Target, Excinuclease ABC subunit C from Rhizobiaceae (possibly a single domain): MSGFVYMMSDKPRGVIYTGVTSDLQGRVWEHRNEVQKGFTSRYNAKLLVWFEQHPNIVLAIRREKSLKRYLRDWKIKLIEGLNPTWLDLYDRIYEIENIYSPHPSSPQWSDYN

Starting binder, a nanobody: QVQLQESGGGLVQPGGSLRLSCAASGFTMSYHRMYWVRQAPEKGLEWVSVINWDGTLKYYADSVKGRFTVSRDNAKNTLYLQMNSLKPEDAAQYYCAKVQVTDDGEIRYVRGQGTQVTVSS

Predicted complex (target, then binder):
């Protein structure tokens, strides 16, 4: 079962929330719709600005713990390396997830330039 | 400005070996997953390998597993692909790449010019 480490924000170079989940689309939907109160609802951090797929949740948790110790500038560089303008990636989760997948037999290995 | 430059391609016999290099400039490689992809004539891009930011996780396409090894030297901002036991079907233009979301929301590989690998008896 795949695990995901992800970052939410309210605006470019705004607040940064780091989380981990086995269900990225569902968890981000919950953040966007404020299903449970917490950091992202308090700071209006509803944009999915970065994520990373791992083969299992244990590896994702280890990565999340490491990322929570990053300096803010390092997190910004990590985000901007993937997503320079901090666009909301929510509607692109499947497409990005497939690019990160360790199982590239999926038909979505199309001509990206 | 992000730039990637592949090198190390050439002509080898079946069963031979090559080591490809990818020099990165304009970004810090250690923050990114890096990819090797390849393209044979009149075919689309085929994923070959991926390596995470610190090199602790490496994955390979089934067609190359056990024969190719990806590695990185983050201090030199350089990515490598060791190719052993080469087969005619491995002949292709090889690119190193990273993924980026464009200003208008498109997802693409940022890649170099590639390096040609030719396998012939």
């Amino acid at each position: 079962m795949s695990g995901f480490v992800y970052m939410m924000s309210d605006k470019p170079r705004g607040v940064i929330y780091t989380g981990v989940t086995s269900d990225l689309q569902g968890r981000v939907w919950e953040h966007r719709n404020e299903v449970q109160k917490g950091f992202t609802s308090r700071y209006n951090a509803k944009l999915l600005v970065w994520f990373e797929q791992h083969p299992n949740i244990v590896l994702a948790i280890r990565r999340e713990k490491s990322l929570k110790r990053y300096l803010r500038d390092w997190k910004i560089k990590l985000i901007e390396g993937l997503n320079p303008t901090w666009l909301d990636l929510y509607d692109r989760i499947y497409e990005i997830e497939n690019i990160y997948s360790p199982h590239p037999s999926s038909p979505q290995w199309s001509d990206y330039n | 400005q992000v730039q990637l430059q592949e090198s190390g391609g050439g002509l080898v016999q079946p069963g031979g070996s090559l080591r490809l290099s990818c020099a990165a400039s304009g970004f810090t490689m250690s923050y990114h997953r890096m990819y090797w992809v390849r393209q044979a004539p009149e075919k689309g891009l085929e994923w070959v390998s991926v390596i995470n930011w610190d090199g602790t996780l490496k994955y390979y396409a089934d067609s190359v597993k056990g024969r190719f090894t990806v590695s990185r030297d983050n201090a030199k901002n350089t990515l490598y692909l060791q190719m052993n036991s080469l087969k005619p079907e491995d002949a292709a233009q090889y690119y190193c790449a990273k993924v980026q979301v464009t200003d208008d929301g498109e997802i693409r590989y940022v890649r170099g010019q590639g390096t040609q690998v030719t396998v012939s008896s």

The site spans helices, a strand and loops of the target. The binder's CDR1 loop meets target Lys77, Gly81 and Tyr100, CDR2 meets target Glu52 and Arg63, and CDR3 runs past target Leu82, Pro84, Arg92 and Ile99. Framework residues help cover target Trp109.

No experiments stand behind these structures or outcomes; all are predictions. Numbering is sequential along each chain and follows no antibody scheme. Residues belong to the binder unless marked as the target's. Each trial modifies the reference, the best design so far.

## Trial 1

Q: Do Tyr31 to Phe and Leu57 to Tyr strengthen binding?

A: No, predicted binding stays about the same, and the starting design remains the reference. Without its hydroxyl, ring 31 trades target Lys77 for the greasier target Tyr70, Trp74 and Leu78. Tyr57 rests on target Pro55, which leucine only grazes. The binder shifts and Tyr35 gains a hydrogen bond to the target backbone, without a net benefit.

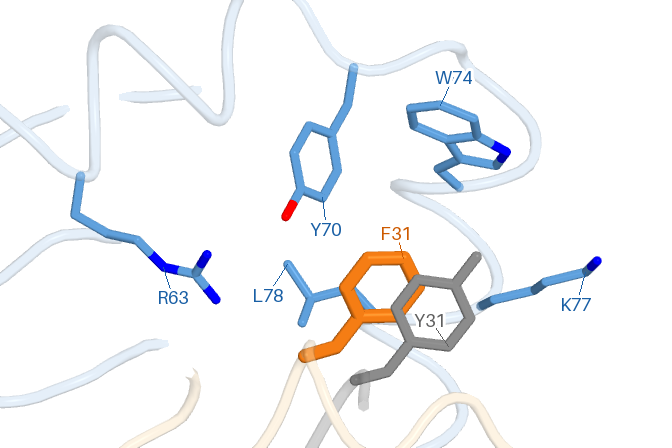
Tyr31 to Phe, with the old side chain gray, the new one orange, and target residues including Trp74 and Lys77 blue. Here and below, any dashes link polar atoms that lie close in one sampled model; the text goes by what most predictions agree on, which may be fewer bonds.

## Trial 2

Q: Should I expect His32 to Asn and Trp53 to Phe to boost binding?

A: No, expect essentially no change, so neither is kept. Asn32 meets target Gly81 as histidine does. Phe53 retains target Glu52 and Arg63 and adds target Trp50, Leu67, Tyr70 and Leu78, while Trp47 loses target Pro104. Touching more residues need not improve a design.

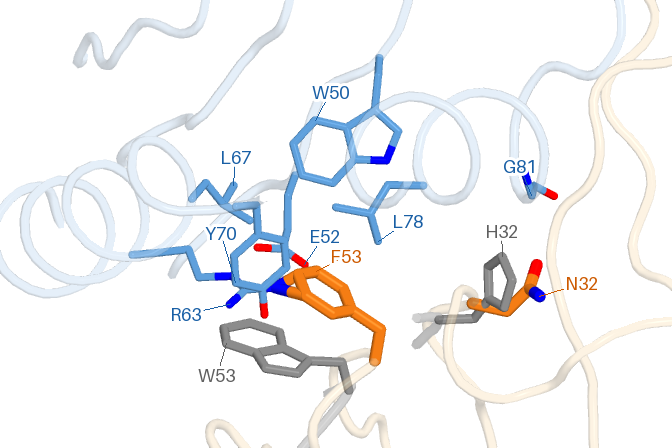
Trp53 to Phe and His32 to Asn, near target Glu52, Arg63 and Gly81.

## Trial 3

Q: Could His32 to Asn, Val99 to Leu, Gln100 to Ile and Tyr109 to Ser cost the binder some grip?

A: No, the predicted grip tightens, and all four enter the reference. The longer Leu99 reaches beyond target Ile99 to target Tyr100 and Trp109, and Ile100 offers target Pro84 a nonpolar partner. Ser109 gives up target Tyr112 but hydrogen-bonds to target Asn113, while Asn32 eases away from target Gly81. Better hydrophobic packing is a plausible cause, though no substitution is tested alone.

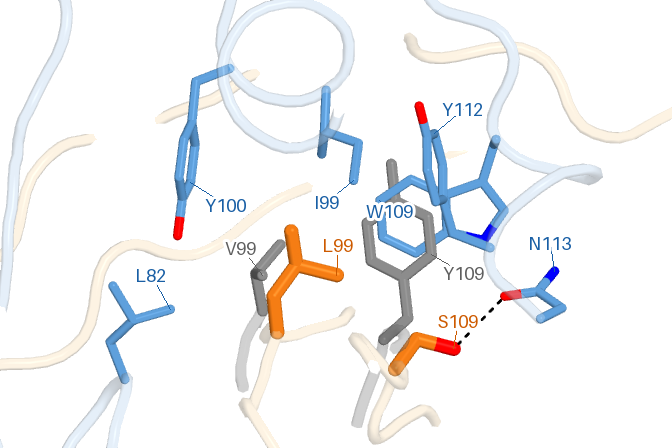
Tyr109 to Ser and Val99 to Leu, near target Tyr100, Trp109 and Asn113.

## Trial 4

Q: Is the variant with Tyr31 to Pro and Ala97 to Gln predicted to improve on the reference?

A: No, it is a predicted step backward and is dropped. Pro31 keeps target Lys77 but loses target Trp74 and Leu78, and Gln97 lacks alanine's contact with target Trp109. Leu45 also leaves that tryptophan, and Arg33 loses a hydrogen bond to the target backbone. Uncovering both hydrophobic patches may explain the decline.

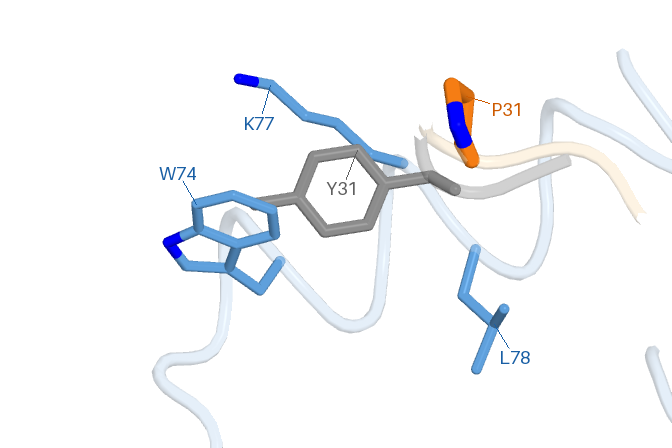
Tyr31 to Pro, near target Trp74, Lys77 and Leu78.

## Trial 5

Q: Do Tyr31 to Leu, Ala97 to Met, Lys98 to Gln and Ile100 to Leu strengthen binding?

A: No, predicted binding gets far weaker, and the reference stands. In the reference, Tyr31, Ala97 and Ile100 touch target Trp74, Trp109 and Pro84 respectively, and Lys98 hydrogen-bonds to the backbone of target Gly81. The variant cannot be placed reliably, so its contacts cannot reveal which change does the harm.

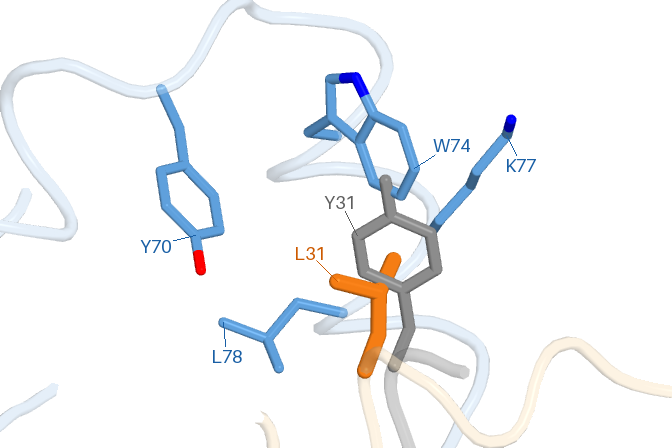
Tyr31 to Leu, with target Tyr70, Trp74, Lys77 and Leu78.

## Trial 6

Q: Should I expect Asn32 to His and Ile100 to Gly to boost binding?

A: No, expect a steep decline, and both are discarded. No trustworthy binding arrangement emerges. His32 merely restores the starting residue beside target Gly81, so suspicion leans toward Gly100, which removes the side chain lying on target Pro84 and may make CDR3 floppier.

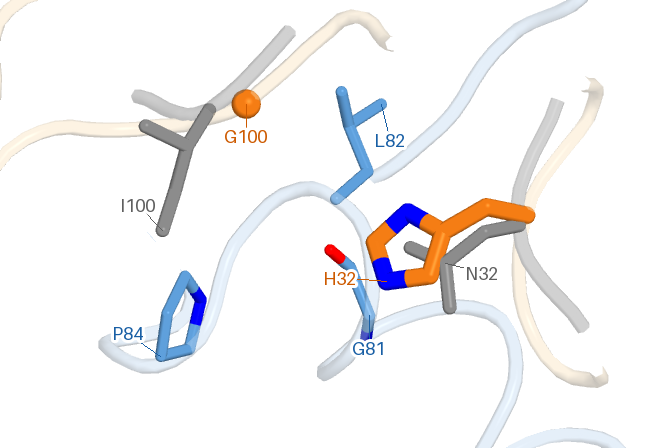
Asn32 to His and Ile100 to Gly, with target Gly81, Leu82 and Pro84.

## Trial 7

Q: Could Asn32 to Gly and Val101 to Phe cost the binder some grip?

A: Yes, the modelled grip loosens greatly, so neither stays. In the reference, Asn32 only skims target Gly81, while Val101 pairs backbones with target Leu82 and nestles against target Leu89. A bulky ring might disrupt that pairing, or glycine might unsettle CDR1, but the variant's placement is too uncertain to tell.

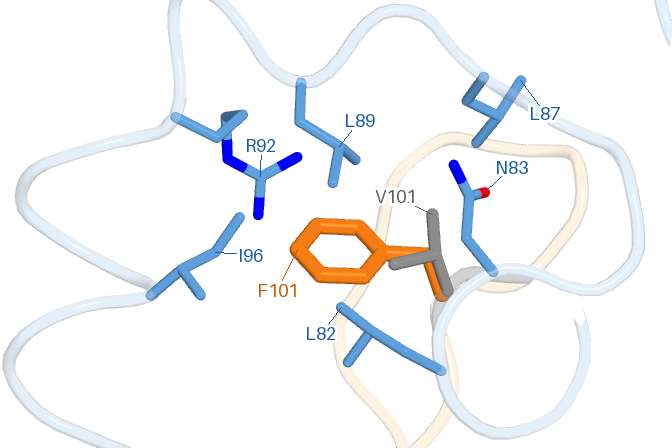
Val101 to Phe, with target Leu82, Asn83 and Leu89.

## Trial 8

Q: Are Trp53 to Leu and Gly105 to Asp predicted to be an improvement?

A: No, the prediction is a step backward, leaving the reference unchanged. Position 53 exchanges target Arg63 for target Leu78. Asp105 keeps the backbone hydrogen bond to target Arg92, adds a salt bridge to it and touches target Leu87. Losses elsewhere may outweigh this, as Tyr31 leaves target Trp74 and Arg33 loses its bond to the backbone of target Tyr100.

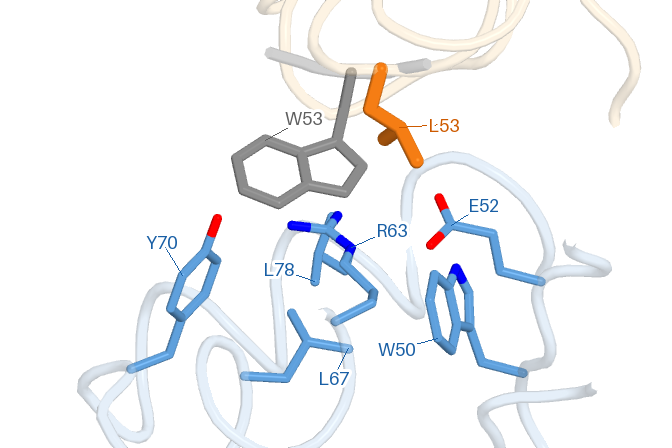
Trp53 to Leu, near target Arg63 and Leu78.

## Trial 9

Q: Do Trp53 to Phe, Leu57 to Tyr, Ala97 to Phe and Thr102 to Val strengthen binding?

A: No, computed binding stays about level, and none is kept. Phe53 adds target Leu78, and Tyr57 settles against target His54 and Leu59. Position 97 still meets target Trp109, and position 102 still only grazes target Leu87. The gains may be offset by Arg33 losing its bond to target Tyr100 and Tyr59 leaving target Pro102.

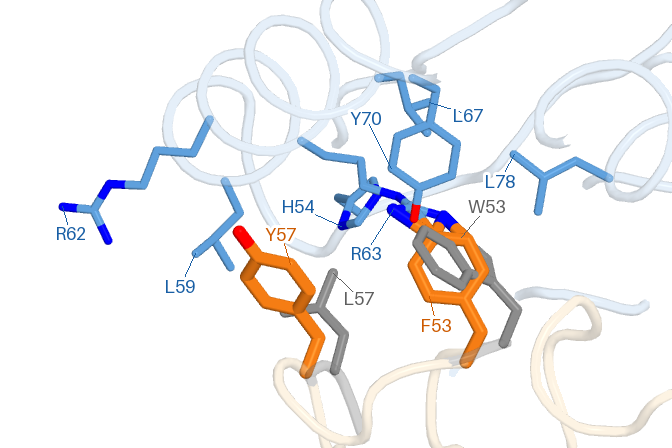
Trp53 to Phe and Leu57 to Tyr, near target His54, Leu59, Arg63 and Leu78.

## Trial 10

Q: Should I expect Leu57 to Tyr and Ile107 to Leu to boost binding?

A: Yes, a boost is predicted, and both join the reference. Where leucine hardly reaches target His54, Tyr57 hydrogen-bonds to it and also lies against target Pro55 and Leu59. Leu107 keeps target Glu95 and Ile96 but releases target Arg92 and Ile99, and Arg33 loses its bond to target Tyr100. Tyr57 looks helpful, yet it also appears in two neutral trials, so its companions probably matter.

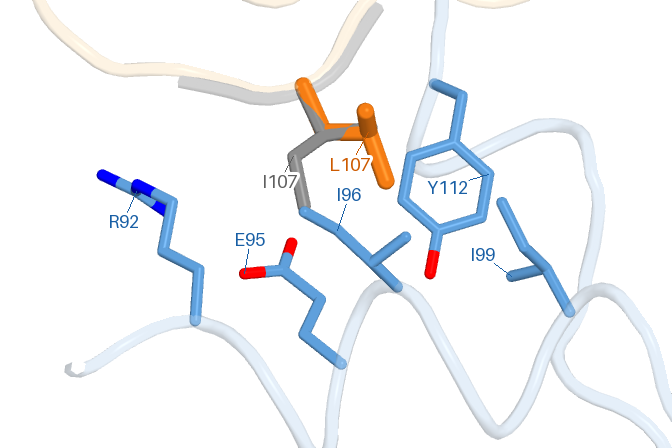
Ile107 to Leu, near target Arg92, Glu95, Ile96 and Ile99.

## Trial 11

Q: Could Ile100 to Arg and Glu106 to Asn cost the binder some grip?

A: Yes, the predicted grip loosens sharply, and the pair is rejected. Charged Arg100 only brushes target Pro84, where isoleucine sits snugly, and neutral Asn106 cannot keep the salt bridge to target Arg92. Tyr57 also loses its hydrogen bond to target His54. Lost packing and lost charge pairing may both contribute.

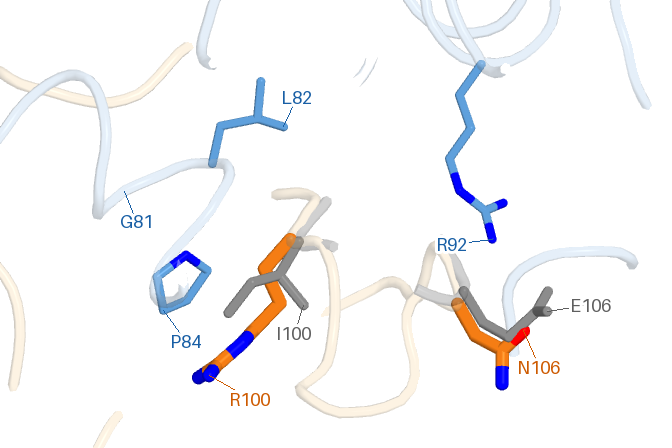
Ile100 to Arg and Glu106 to Asn, near target Pro84 and Arg92.

## Trial 12

Q: Is the variant with Arg33 to Gln and Trp53 to Arg predicted to improve on the reference?

A: Yes, it is a predicted improvement and becomes the reference. Gln33 stays against target Tyr100 and adds a hydrogen bond to the backbone of target Ile99. Arg53 leaves target Arg63 to touch target Trp50 and form a salt bridge with target Glu52. Either new polar link could account for the gain, which comes despite Ser109 slipping off target Trp109.

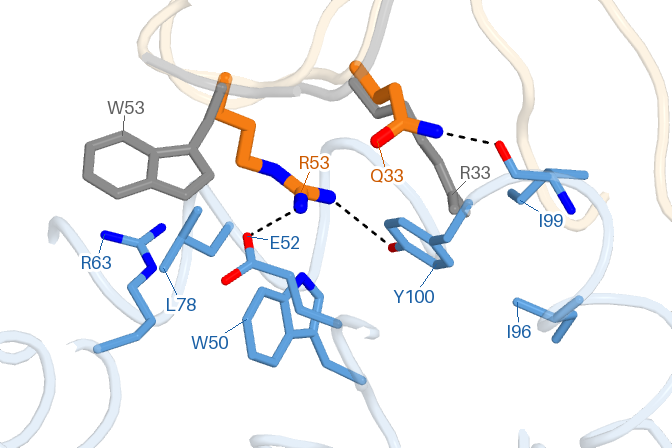
Trp53 to Arg and Arg33 to Gln, near target Glu52, Ile99 and Tyr100.

## Trial 13

Q: Do Arg53 to Trp and Tyr57 to Ile strengthen binding?

A: No, predicted binding is much the same, so Arg53 and Tyr57 remain. As the binder shifts, Trp53 replaces the salt bridge to target Glu52 with a hydrogen bond and spreads over target Arg63, Tyr70, Trp74 and Leu78. Ile57 still touches target His54 but loses the hydrogen bond, along with target Pro55 and Leu59. Gains and losses plausibly cancel.

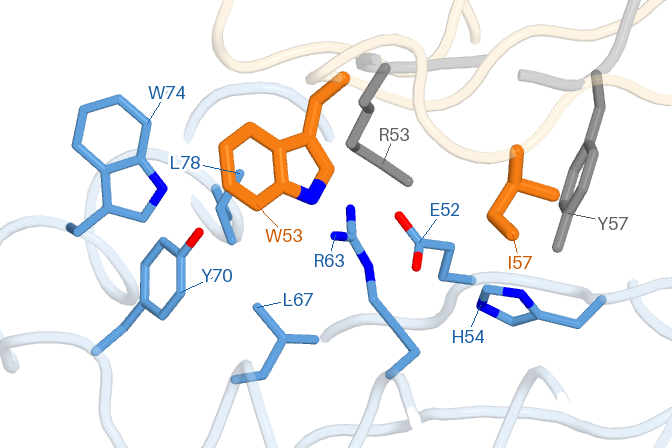
Arg53 to Trp and Tyr57 to Ile, near target Glu52, His54 and Trp74.

## Trial 14

Q: Should I expect Tyr31 to Phe and Arg53 to Phe to boost binding?

A: Yes, a boost is expected, and both are carried forward. Phe31 keeps target Trp74, Lys77 and Leu78. Phe53 abandons the salt bridge for target Arg63, Leu67, Tyr70, Trp74 and Leu78, so the rings share a largely hydrophobic patch. The binder shifts, bringing Leu45 onto target Trp109 and breaking Tyr57's bond to target His54. Each phenylalanine appears earlier without a gain, suggesting that the benefit depends on their pairing or surroundings.

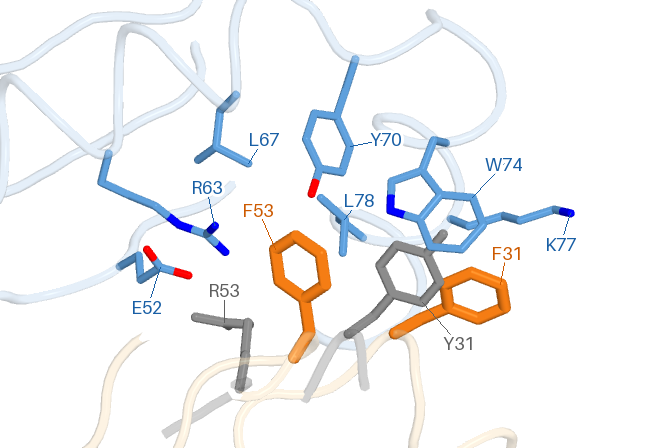
Arg53 to Phe and Tyr31 to Phe, near target Leu67, Tyr70, Trp74 and Leu78.

## Trial 15

Q: Could Asp104 to Ser and Glu106 to Ser cost the binder some grip?

A: No, the modelled grip stays roughly as before, and the reference holds. Position 104 only skims target Leu87 either way. Ser106 loses the salt bridge to target Arg92 but also removes a negative charge beside target Glu95, which may compensate. That bridge seems dispensable here, hinting that Arg100 is the larger problem in trial 11.

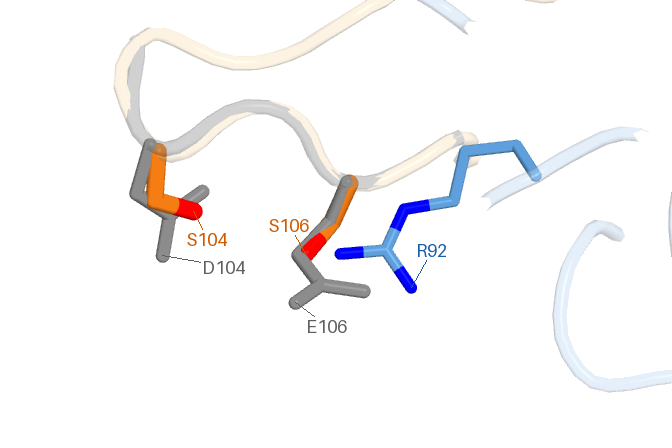
Glu106 to Ser and Asp104 to Ser, with target Arg92.

## Trial 16

Q: Are Met29 to Phe and Asn52 to Thr predicted to be an improvement?

A: Yes, an improvement is predicted, and the reference takes both. Thr52 sits against target Glu52, which asparagine scarcely reaches, while position 29 has no lasting target contact before or after. Asp54 and Thr56 lose hydrogen bonds to target Tyr70 and Arg63 respectively. The contacts do not readily explain this gain.

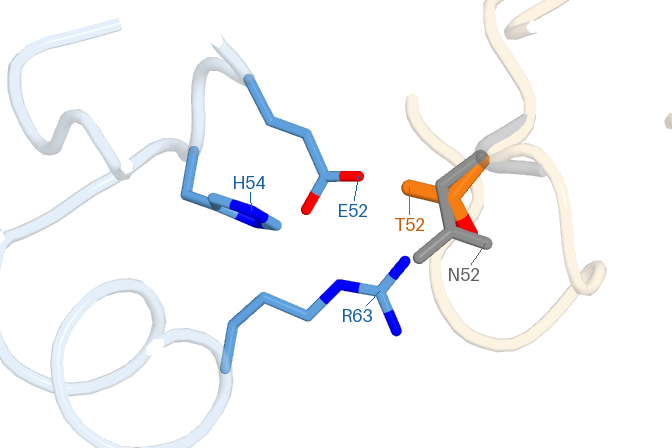
Asn52 to Thr, near target Glu52, His54 and Arg63.

## Trial 17

Q: Do Glu106 to Thr and Leu107 to Thr strengthen binding?

A: No, predicted binding gets weaker, and neither is adopted. Thr106 loses the salt bridge to target Arg92. Leu107 by now rests on target Phe51, whereas Thr107 hydrogen-bonds to target Glu95 instead. Ile100 and Thr102 also leave target Tyr112. Since serine is tolerated at 106, lost hydrophobic packing is the likelier cause.

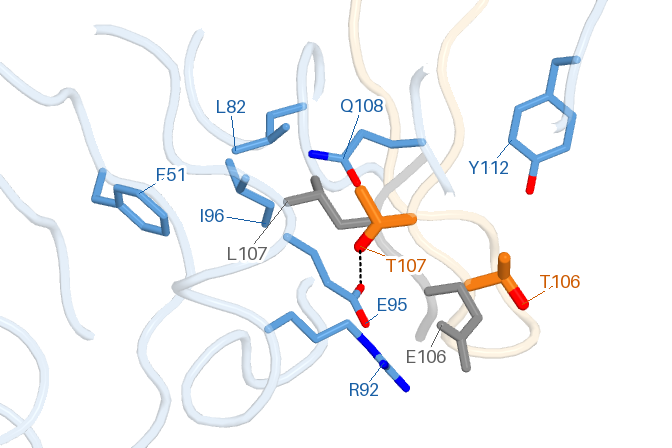
Leu107 to Thr and Glu106 to Thr, near target Phe51, Arg92 and Glu95.

## What the target wants

The best design comes from trial 16 and is predicted to bind far better than the start, with a confidently modelled interface.

Its sequence: QVQLQESGGGLVQPGGSLRLSCAASGFTFSFNQMYWVRQAPEKGLEWVSVITFDGTYKYYADSVKGRFTVSRDNAKNTLYLQMNSLKPEDAAQYYCAKLIVTDDGELRSVRGQGTQVTVSS

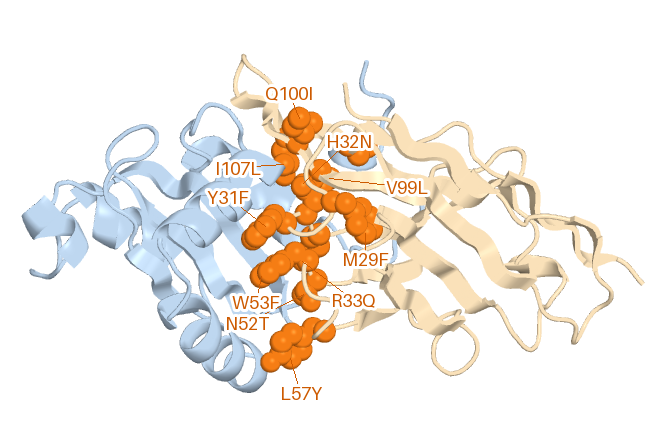
The whole final complex, with the target pale blue, the binder pale orange and side chains that differ from the start as orange spheres.

The predictions favor covering two hydrophobic regions, although the grouped substitutions make each single preference an inference. Aromatic rings at 31 and 53, best as paired phenylalanines, suit target Leu67, Tyr70, Trp74 and Leu78. Tyr35, Val37, Leu45, Trp47 and Leu99 supply aromatic and aliphatic surfaces around target Ile99, Tyr100 and Trp109. In CDR3, branched nonpolar side chains are also favored: Ile100 on target Pro84, Val101 on target Leu82 and Leu107 on target Phe51.

Around these, the favored design places Thr52 on target Glu52 and Tyr57 on target His54. Gln33 hydrogen-bonds to target Tyr100, while Lys98, Val101 and a small Ser109 bond to the target backbone. Salt bridges at 53 and 106 appear replaceable.

The predictions argue against variants that remove the ring at 31, replace Ile100 with glycine, arginine or even leucine, enlarge Val101, or make 107 polar. They also suggest that a new salt bridge or hydrogen bond may not repay the loss of established packing.